Scientist: The target is a HEAT repeat domain-containing protein from Enterobacter: MEILMEHDVVTRLIELTRKSDNRIAVSAIYALGEGAPTTREVIARLLELTNKADPELAAASASALGRIFRRR

The starting antibody Fv, numbered sequentially along each chain, is: VH: QVQLVQSGAEVKKPGSSVKVSCKASGGTSNYNLIIWVRQAPGQGLEWMGRILPVLGAANYAQKFQGRVTITADKSTTTAYMELSSLRSEDTAVYYCARDDLEPPDLSMADWGQGTLVTVSS VL: DIQMTQSPSTLSASVGDRVTITCRASQSISYDLAWYQQKPGKAPKLLIYKASSLQSGVPSRFSGSGSGTEFTLTISSLQPDDFATYYCQQAFQAPETFGQGTKLEIK

The predicted pose of the binder on its target:
Amino acid sequence: MEILMEHDVVTRLIELTRKSDNRIAVSAIYALGEGAPTTREVIARLLELTNKADPELAAASASALGRIFRRR
Amino acid sequence: QVQLVQSGAEVKKPGSSVKVSCKASGGTSNYNLIIWVRQAPGQGLEWMGRILPVLGAANYAQKFQGRVTITADKSTTTAYMELSSLRSEDTAVYYCARDDLEPPDLSMADWGQGTLVTVSS
Amino acid sequence: DIQMTQSPSTLSASVGDRVTITCRASQSISYDLAWYQQKPGKAPKLLIYKASSLQSGVPSRFSGSGSGTEFTLTISSLQPDDFATYYCQQAFQAPETFGQGTKLEIK
Repeated sequence: MEILMEHDVVTRLIELTRKSDNRIAVSAIYALGEGAPTTREVIARLLELTNKADPELAAASASALGRIFRRR
Repeated sequence: QVQLVQSGAEVKKPGSSVKVSCKASGGTSNYNLIIWVRQAPGQGLEWMGRILPVLGAANYAQKFQGRVTITADKSTTTAYMELSSLRSEDTAVYYCARDDLEPPDLSMADWGQGTLVTVSS
Repeated sequence: DIQMTQSPSTLSASVGDRVTITCRASQSISYDLAWYQQKPGKAPKLLIYKASSLQSGVPSRFSGSGSGTEFTLTISSLQPDDFATYYCQQAFQAPETFGQGTKLEIK
């Protein structure tokens, strides 16, 4: 069974992915992968993060995108 | 201006497979989704699946899981949809469409011309 | 899967009429809804995205409204070119399901 986040939670998590503290950003990225709806906004943000120079955020984002595509 | 050109119509026997191509011309980016939608004669639109070509990640409607494979070749800007174990109810026009994530707010704004697949027993 | 139900299935109207088509989602989809027009033998054409945003090149007589589970497409003054089949589609969660369609016919 898949439980999807409310829109305001998704918006907040996307904001948290912009924080300079990687612990916060990575946690938000993984949360999006676990329960975010598959909207264009979520996919676009995660894809943008895969293009970042920061390897930790890019790896987390690729994992979150993979999880979103597998949840079905 | 992006144009999606699909491969030509096909006639197939039950139990066989079909692979439809969808070539994007013009400019494409790493921020494109390619979506496959079909329409049986006289029926509505049915979402089949999509691919994010930059990562090769695809997902499918549960109805088609196990029978459909969507792939992409970035070097040729071409996506493919392969449907196996064909039945007569798979007779439909198959469309590809592009959802550009980069500047826009757009849903599926660019559509291929459609490919008629006829499955006759 | 999220089911999308359009009403009416068929609508008869005259040139100049104001026409409203309704789309209902089986669960909240926020405002992630698109409307398409399709004429026989042609691919669908995007009209409205994000419930209310008009696609470039689409006449301003088309408008969309709604959020959550209830959405409407309105044509303020029907033109001959508007006789077609209309589909809503949720863009909230894959599979991005379509409504069953509304055929708009000349009265």

Colleague: All structures and binding outcomes here are computed, not measured.

Scientist: What happens with proline in place of heavy-chain Leu33 and arginine in place of heavy-chain Leu55?

Colleague: Leu33 grazes target Ile43 and Phe69, while Leu55 rests against target Leu65. This step is predicted to destabilize the complex greatly, and no reliable pose emerges. Proline may distort its loop, or arginine may suit the nonpolar surface poorly.

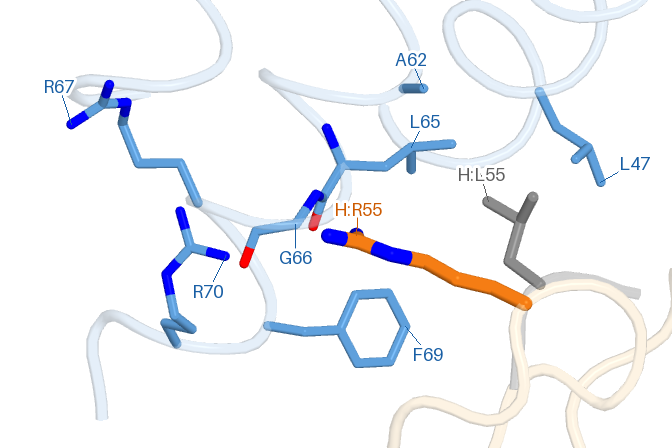
Arginine in place of heavy-chain Leu55 is overlaid on the earlier pose near target Leu65 and Phe69, with the old side chain gray, the new orange and target residues blue. Each close-up shows one of several predicted models, with close polar atoms joined by dashes; the text follows the consensus of the predictions, so the two can differ.

Scientist: What about threonine in place of heavy-chain Leu101 and aspartate in place of light-chain Ser30?

Colleague: Leu101, in CDR-H3, lies against target Arg40, Ile43 and Ala44; Ser30 just reaches target His7. The variant is a far poorer predicted binder and cannot be placed with confidence. Losing leucine's nonpolar bulk is a plausible cause, though aspartate may contribute.

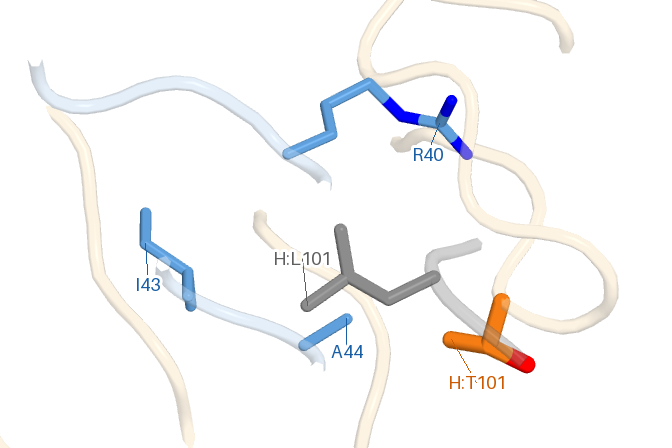
Threonine in place of heavy-chain Leu101 is overlaid near target Arg40, Ile43 and Ala44.

Scientist: And leucine in place of heavy-chain Ala57?

Colleague: This CDR-H2 alanine touches target Phe69. The edit is expected to help greatly, and it is kept. Leucine reaches target Leu65 and Gly66 as well as Phe69, probably filling hydrophobic space that a methyl group leaves empty. Heavy-chain Leu55 gives up its contact with Leu65, while heavy-chain Pro104 settles against target Arg40 and Ala44.

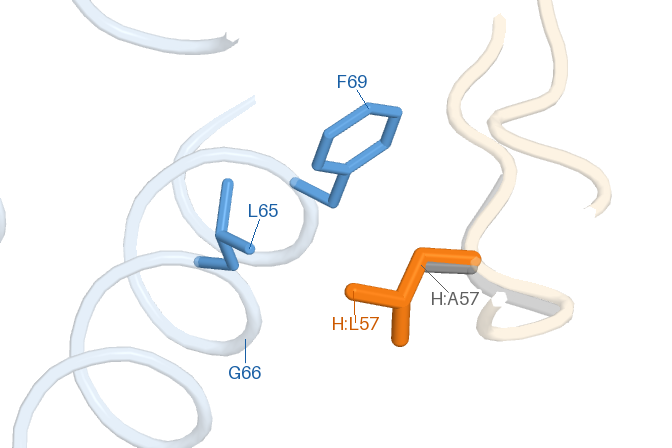
Leucine in place of heavy-chain Ala57 appears with target Leu65, Gly66 and Phe69.

Scientist: How does tyrosine in place of light-chain Asp32 fare?

Colleague: The aspartate, in CDR-L1, sits near another negative charge, target Glu41. Predicted binding is about level with the best design so far, so aspartate stays. Tyrosine hydrogen-bonds to target His7 and Glu41 and touches Thr39, but these contacts bring no clear gain.

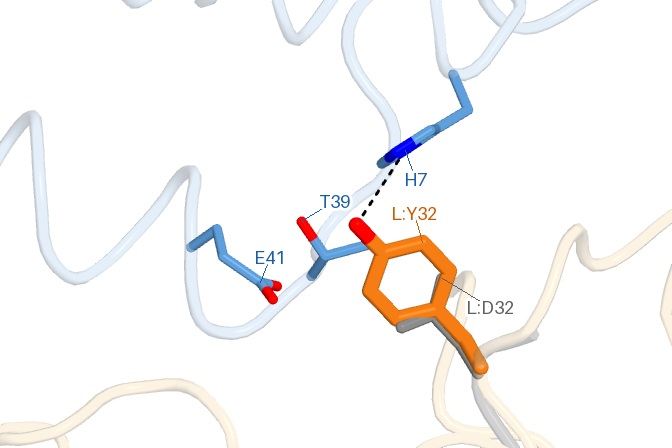
Tyrosine in place of light-chain Asp32 appears with target His7, Thr39 and Glu41.

Scientist: Suppose the heavy chain takes isoleucine in place of Tyr31, tryptophan in place of Arg50 and methionine in place of Asn59?

Colleague: Tyr31 touches target Leu47 and hydrogen-bonds to Asn51. Arg50 bonds to target Thr38, close to the like-charged Arg40, and Asn59 meets target Phe69. This version is predicted to bind worse. Tryptophan and methionine both touch Phe69 and nearby target residues, but isoleucine finds no lasting contact, and heavy-chain Leu101 and Pro104 leave Arg40. The added packing may not repay the lost hydrogen bonds.

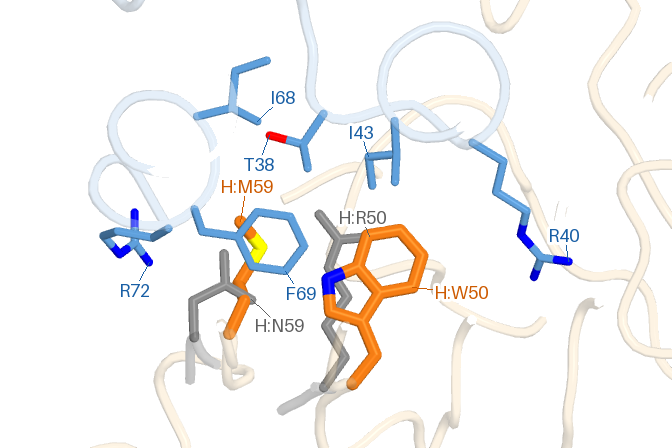
Tryptophan and methionine in place of heavy-chain Arg50 and Asn59 appear with target Thr38, Arg40 and Phe69.

Scientist: What of glutamate in place of heavy-chain Met108, threonine in place of light-chain Tyr31 and glutamate in place of light-chain Ala94?

Colleague: Met108 skims target Arg40, Tyr31 touches and hydrogen-bonds to target His7, and Ala94's backbone bonds to target Thr38. Together the edits are expected to hurt badly. Glu108 forms a salt bridge with Arg40, and Glu94 bonds to target Thr38 and Arg72. However, Thr31 loses His7, and heavy-chain Arg50 loses Thr38. Partly burying new charges may cost more than their bonds return.

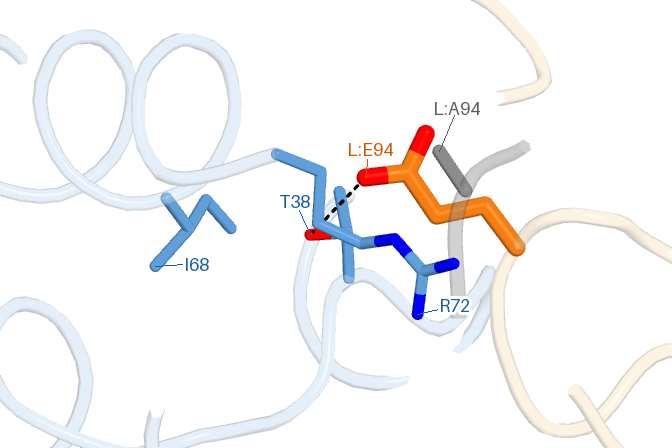
Glutamate in place of light-chain Ala94 appears with target Thr38, Ile68 and Arg72.

Scientist: And proline in place of heavy-chain Arg50, asparagine in place of heavy-chain Leu101 and tyrosine in place of light-chain Phe92?

Colleague: Arg50 bonds to target Thr38, and Leu101 covers target Arg40 and Ala44. Phe92 touches target Leu4 and Pro37 and pairs backbones with Thr38. Predicted binding falls sharply, with no trustworthy pose. Several anchoring residues change at once, so none can be singled out.

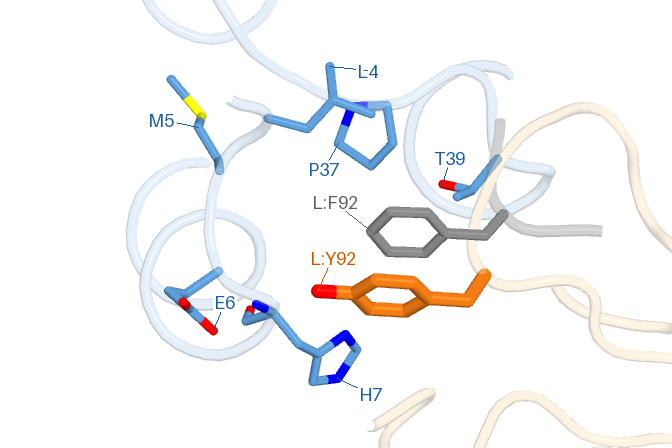
Tyrosine in place of light-chain Phe92 appears with target Leu4, Met5 and Pro37.

Scientist: What about arginine in place of both heavy-chain Leu55 and Leu57, with methionine in place of light-chain Phe92?

Colleague: The leucines cover target Leu47, Leu65, Gly66 and Phe69, and Phe92 meets target Leu4, Pro37 and Thr38. The result is a much poorer predicted binder whose placement is uncertain. As in the first step, arginine probably fits this oily patch badly, though methionine may share the blame.

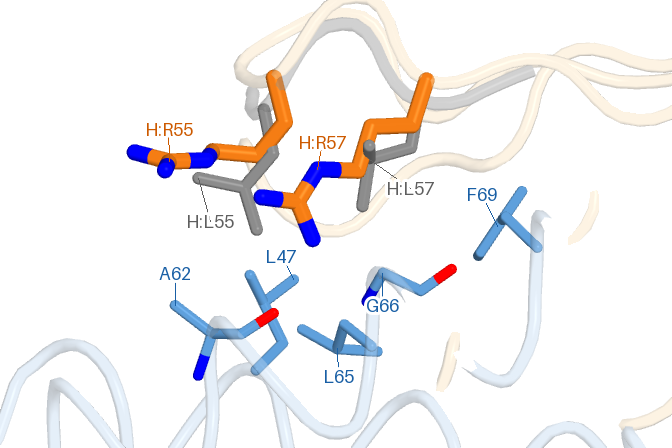
Arginines in place of heavy-chain Leu55 and Leu57 are overlaid near target Leu47, Leu65 and Phe69.

Scientist: How about serine in place of heavy-chain Leu106 and valine in place of light-chain Ile29?

Colleague: Leu106 only brushes target Arg40, and Ile29 has no persistent target contact. Predicted binding hardly moves, and neither edit is kept. The new residues are just as peripheral, which probably explains it.

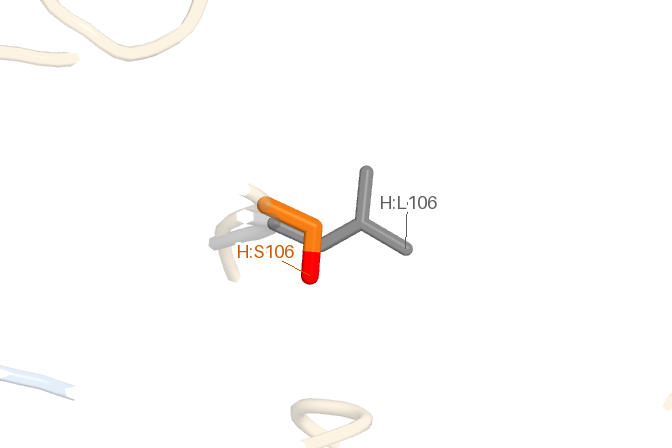
Serine in place of heavy-chain Leu106 appears with no target residue near enough to draw.

Scientist: What follows from glutamine in place of heavy-chain Leu101 and arginine in place of light-chain Glu96?

Colleague: Leu101 lies against target Arg40 and Ala44, while Glu96 forms a salt bridge with that arginine. The pair is predicted to destabilize the complex severely. No dependable pose remains, but reversing the charge plausibly turns attraction to Arg40 into repulsion while its nonpolar cover is also removed.

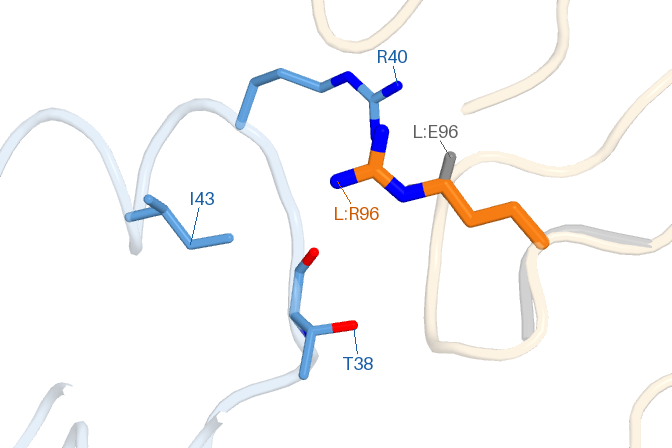
Arginine in place of light-chain Glu96 is overlaid near target Thr38, Arg40 and Ile43.

Scientist: And leucine in place of heavy-chain Tyr31, with arginine in place of both heavy-chain Ile35 and light-chain Ser30?

Colleague: Tyr31 engages target Leu47 and Asn51, Ile35 grazes target Arg40, and Ser30 grazes target His7. This design is predicted to bind far worse, and its pose is unresolved. Leucine cannot make tyrosine's side-chain hydrogen bond, and a positive charge near Arg40 may add to the damage.

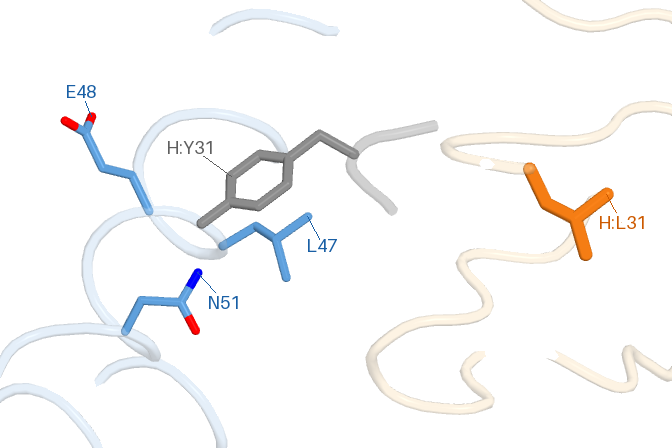
Leucine in place of heavy-chain Tyr31 is overlaid near target Leu47, Glu48 and Asn51.

Scientist: What about threonine in place of both heavy-chain Asp99 and light-chain Gln93, plus lysine in place of light-chain Glu96?

Colleague: Both acids form salt bridges with target Arg40. Gln93 touches target Leu4, Thr38 and Arg72 and bonds to Thr38's backbone. This step is expected to hurt greatly and yields no credible pose. Stripping Arg40 of its acidic partners is a likely reason, though no edit is isolated.

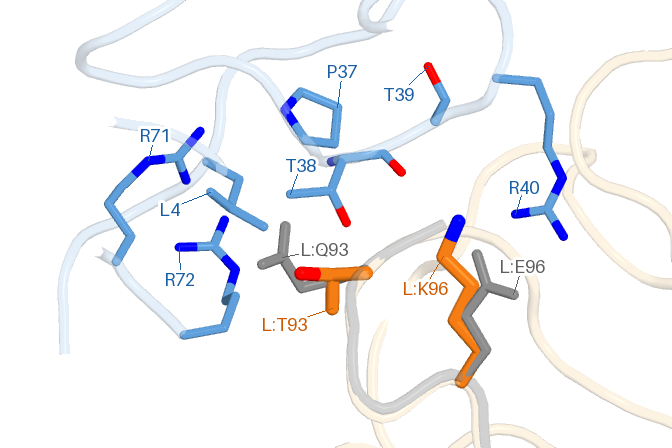
Threonine and lysine in place of light-chain Gln93 and Glu96 are overlaid near target Leu4, Thr38 and Arg40.

Scientist: What does glutamine in place of heavy-chain Pro103 do?

Colleague: This CDR-H3 proline makes no consistent target contact. Predicted stability is essentially unchanged, so proline stays. The backbones of heavy-chain Asp100, Gln103 and Leu106 now bond to target Arg40, but neighboring Pro104 loses its packing. The gains and losses may cancel.

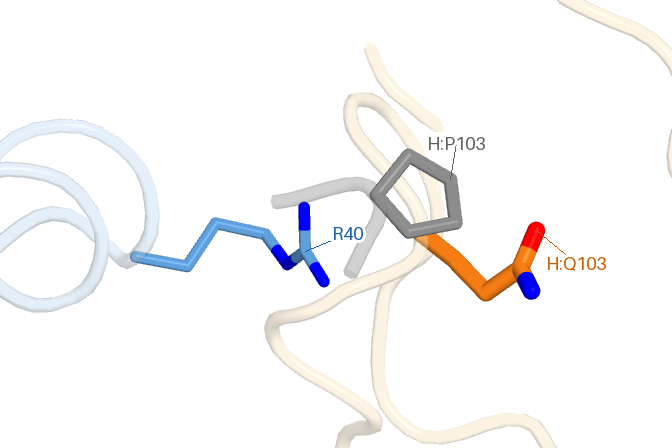
Glutamine in place of heavy-chain Pro103 appears with target Arg40.

Scientist: And glutamine in place of heavy-chain Leu101, with tryptophan in place of heavy-chain Asp105?

Colleague: Leu101 contacts target Arg40 and Ala44, and Asp105 lies near the like-charged target Glu41. The variant is predicted to bind much worse. Tryptophan leans on Glu41, but glutamine finds no stable partner, and light-chain Gln93 loses its bond to target Thr38. Every polar replacement of Leu101 so far accompanies a large loss, suggesting its packing matters, although none comes alone.

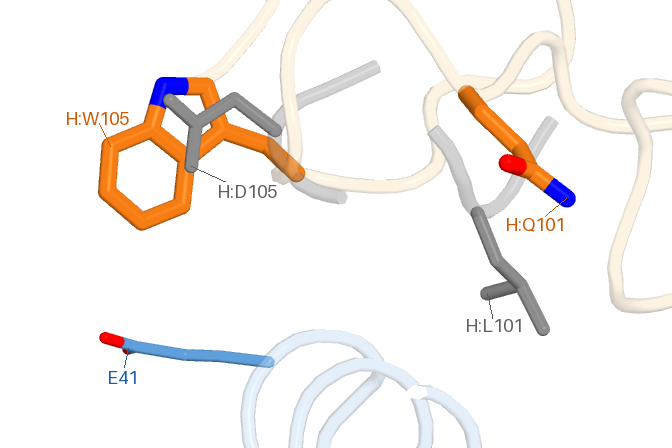
Glutamine and tryptophan in place of heavy-chain Leu101 and Asp105 appear with target Glu41, the old binder overlaid on the new pose.

Scientist: How about alanine in place of heavy-chain Val54, serine in place of heavy-chain Leu106 and tyrosine in place of light-chain Asp32?

Colleague: Val54 touches target Leu47, Leu106 skims target Arg40, and Asp32 neighbors target Glu41. The combination is a better predicted binder and becomes the best design so far. Alanine retains Leu47, serine stays marginal, and tyrosine touches target Thr39 and bonds to Glu41. Heavy-chain Leu52 also gains target Ile43. Relieved repulsion and closer seating may work together, but the tyrosine and serine each make little difference in earlier steps, and alanine never appears alone.

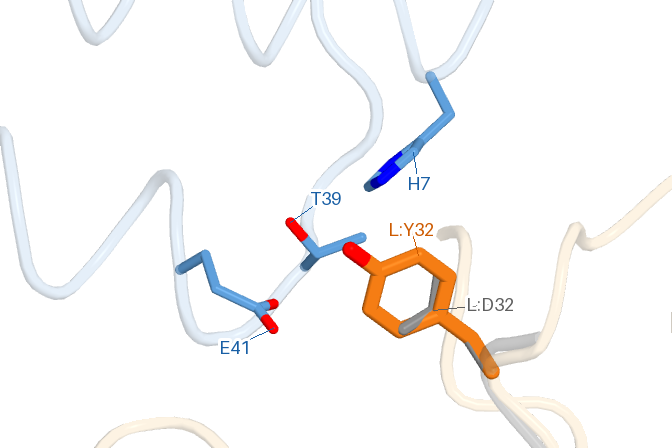
Tyrosine in place of light-chain Asp32 appears with target His7, Thr39 and Glu41.

Scientist: What if the light chain takes tyrosine in place of Phe92 and proline in place of Ala94?

Colleague: Both CDR-L3 residues bond through their backbones to target Thr38, and Phe92 also touches target Leu4 and Pro37. These edits are predicted to destabilize the complex substantially. Tyrosine bonds to target Met5's backbone, but light-chain positions 92, 93 and 94 all lose their bonds to Thr38. Proline lacks a backbone amide hydrogen and restricts the loop, which could explain this, though tyrosine may also shift it.

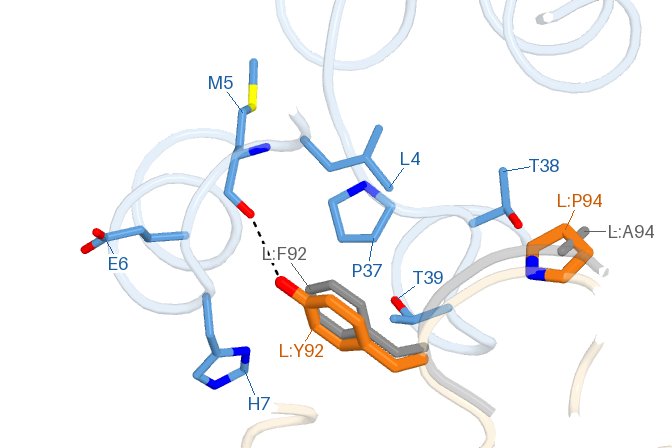
Tyrosine and proline in place of light-chain Phe92 and Ala94 appear with target Met5, Pro37 and Thr38.

Scientist: And glutamine in place of heavy-chain Pro103, with asparagine in place of light-chain Gln93?

Colleague: Pro103 has no regular target partner, while Gln93 touches target Leu4 and Thr38 and bonds to the latter's backbone. The pair is predicted to stabilize the complex, and both are carried forward. Asparagine keeps that bond, adds another to Thr38 and touches target Leu4 and Pro37. The backbones of heavy-chain Asp100, Gln103 and Pro104 bond to target Arg40, though Pro104 loses some packing. The shorter amide may fit Thr38 better, but the glutamine edit, neutral earlier, could contribute in this setting.

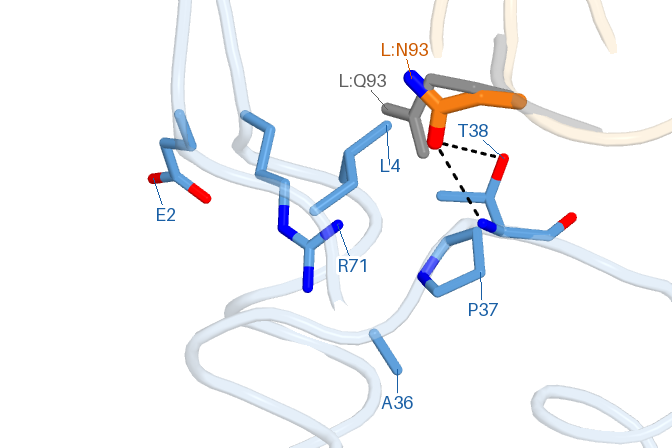
Asparagine in place of light-chain Gln93 appears with target Leu4, Pro37 and Thr38.

Scientist: What about serine in place of light-chain Tyr31?

Colleague: The tyrosine rests against target His7. Expected binding is much the same, and the edit is not kept. Serine loses the contact, which suggests it contributes little here.

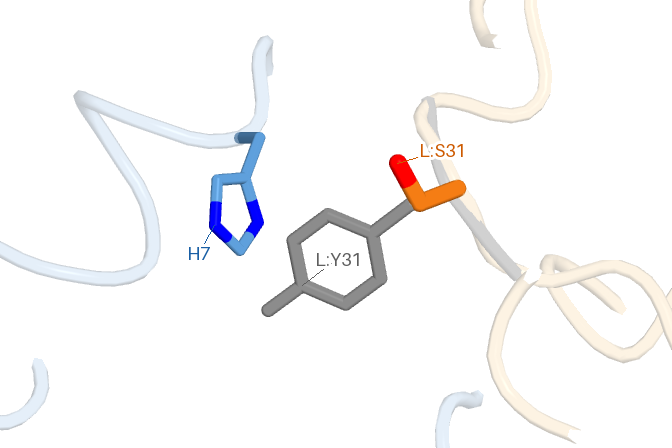
Serine in place of light-chain Tyr31 appears with target His7.

Scientist: Which design is best overall?

Colleague: The one carrying heavy-chain Ala54, Leu57, Gln103 and Ser106 with light-chain Tyr32 and Asn93. It has a confidently modelled interface and is predicted to bind far better than the start: VH: QVQLVQSGAEVKKPGSSVKVSCKASGGTSNYNLIIWVRQAPGQGLEWMGRILPALGLANYAQKFQGRVTITADKSTTTAYMELSSLRSEDTAVYYCARDDLEQPDSSMADWGQGTLVTVSS VL: DIQMTQSPSTLSASVGDRVTITCRASQSISYYLAWYQQKPGKAPKLLIYKASSLQSGVPSRFSGSGSGTEFTLTISSLQPDDFATYYCQQAFNAPETFGQGTKLEIK

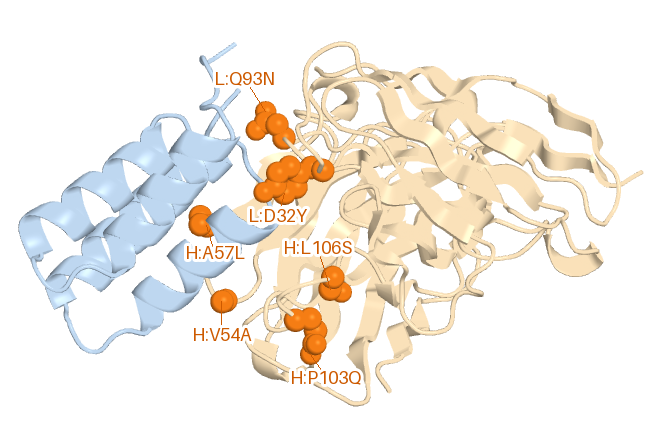
The whole final complex shows the target pale blue, the binder pale orange and side chains that differ from the start as orange spheres.

Scientist: So what does this target want from a binder?

Colleague: The predictions favor nonpolar side chains at heavy-chain positions 52, 54, 55 and 57 over target Ile43, Leu47, Leu65 and Phe69, with leucine at 57 the clearest single gain. Beside them, heavy-chain Tyr31 offers both a ring and a hydrogen bond to target Asn51. Around target Arg40, they favor acids at heavy-chain 99 and light-chain 96, leucine at heavy-chain 101, and a CDR-H3 backbone able to accept hydrogen bonds.

At target Thr38, they favor hydrogen bonds from heavy-chain Arg50, light-chain Asn93 and the backbones of light-chain Phe92 and Ala94. Light-chain Tyr32 suits target Glu41, though a gain appears only in combination.

The warnings all come from combined edits, so they are less certain. The predictions argue against arginine on the hydrophobic patch, new positive charge near Arg40, polar replacements for heavy-chain Leu101, and edits that sacrifice the existing bonds to Thr38, even when they add contacts elsewhere.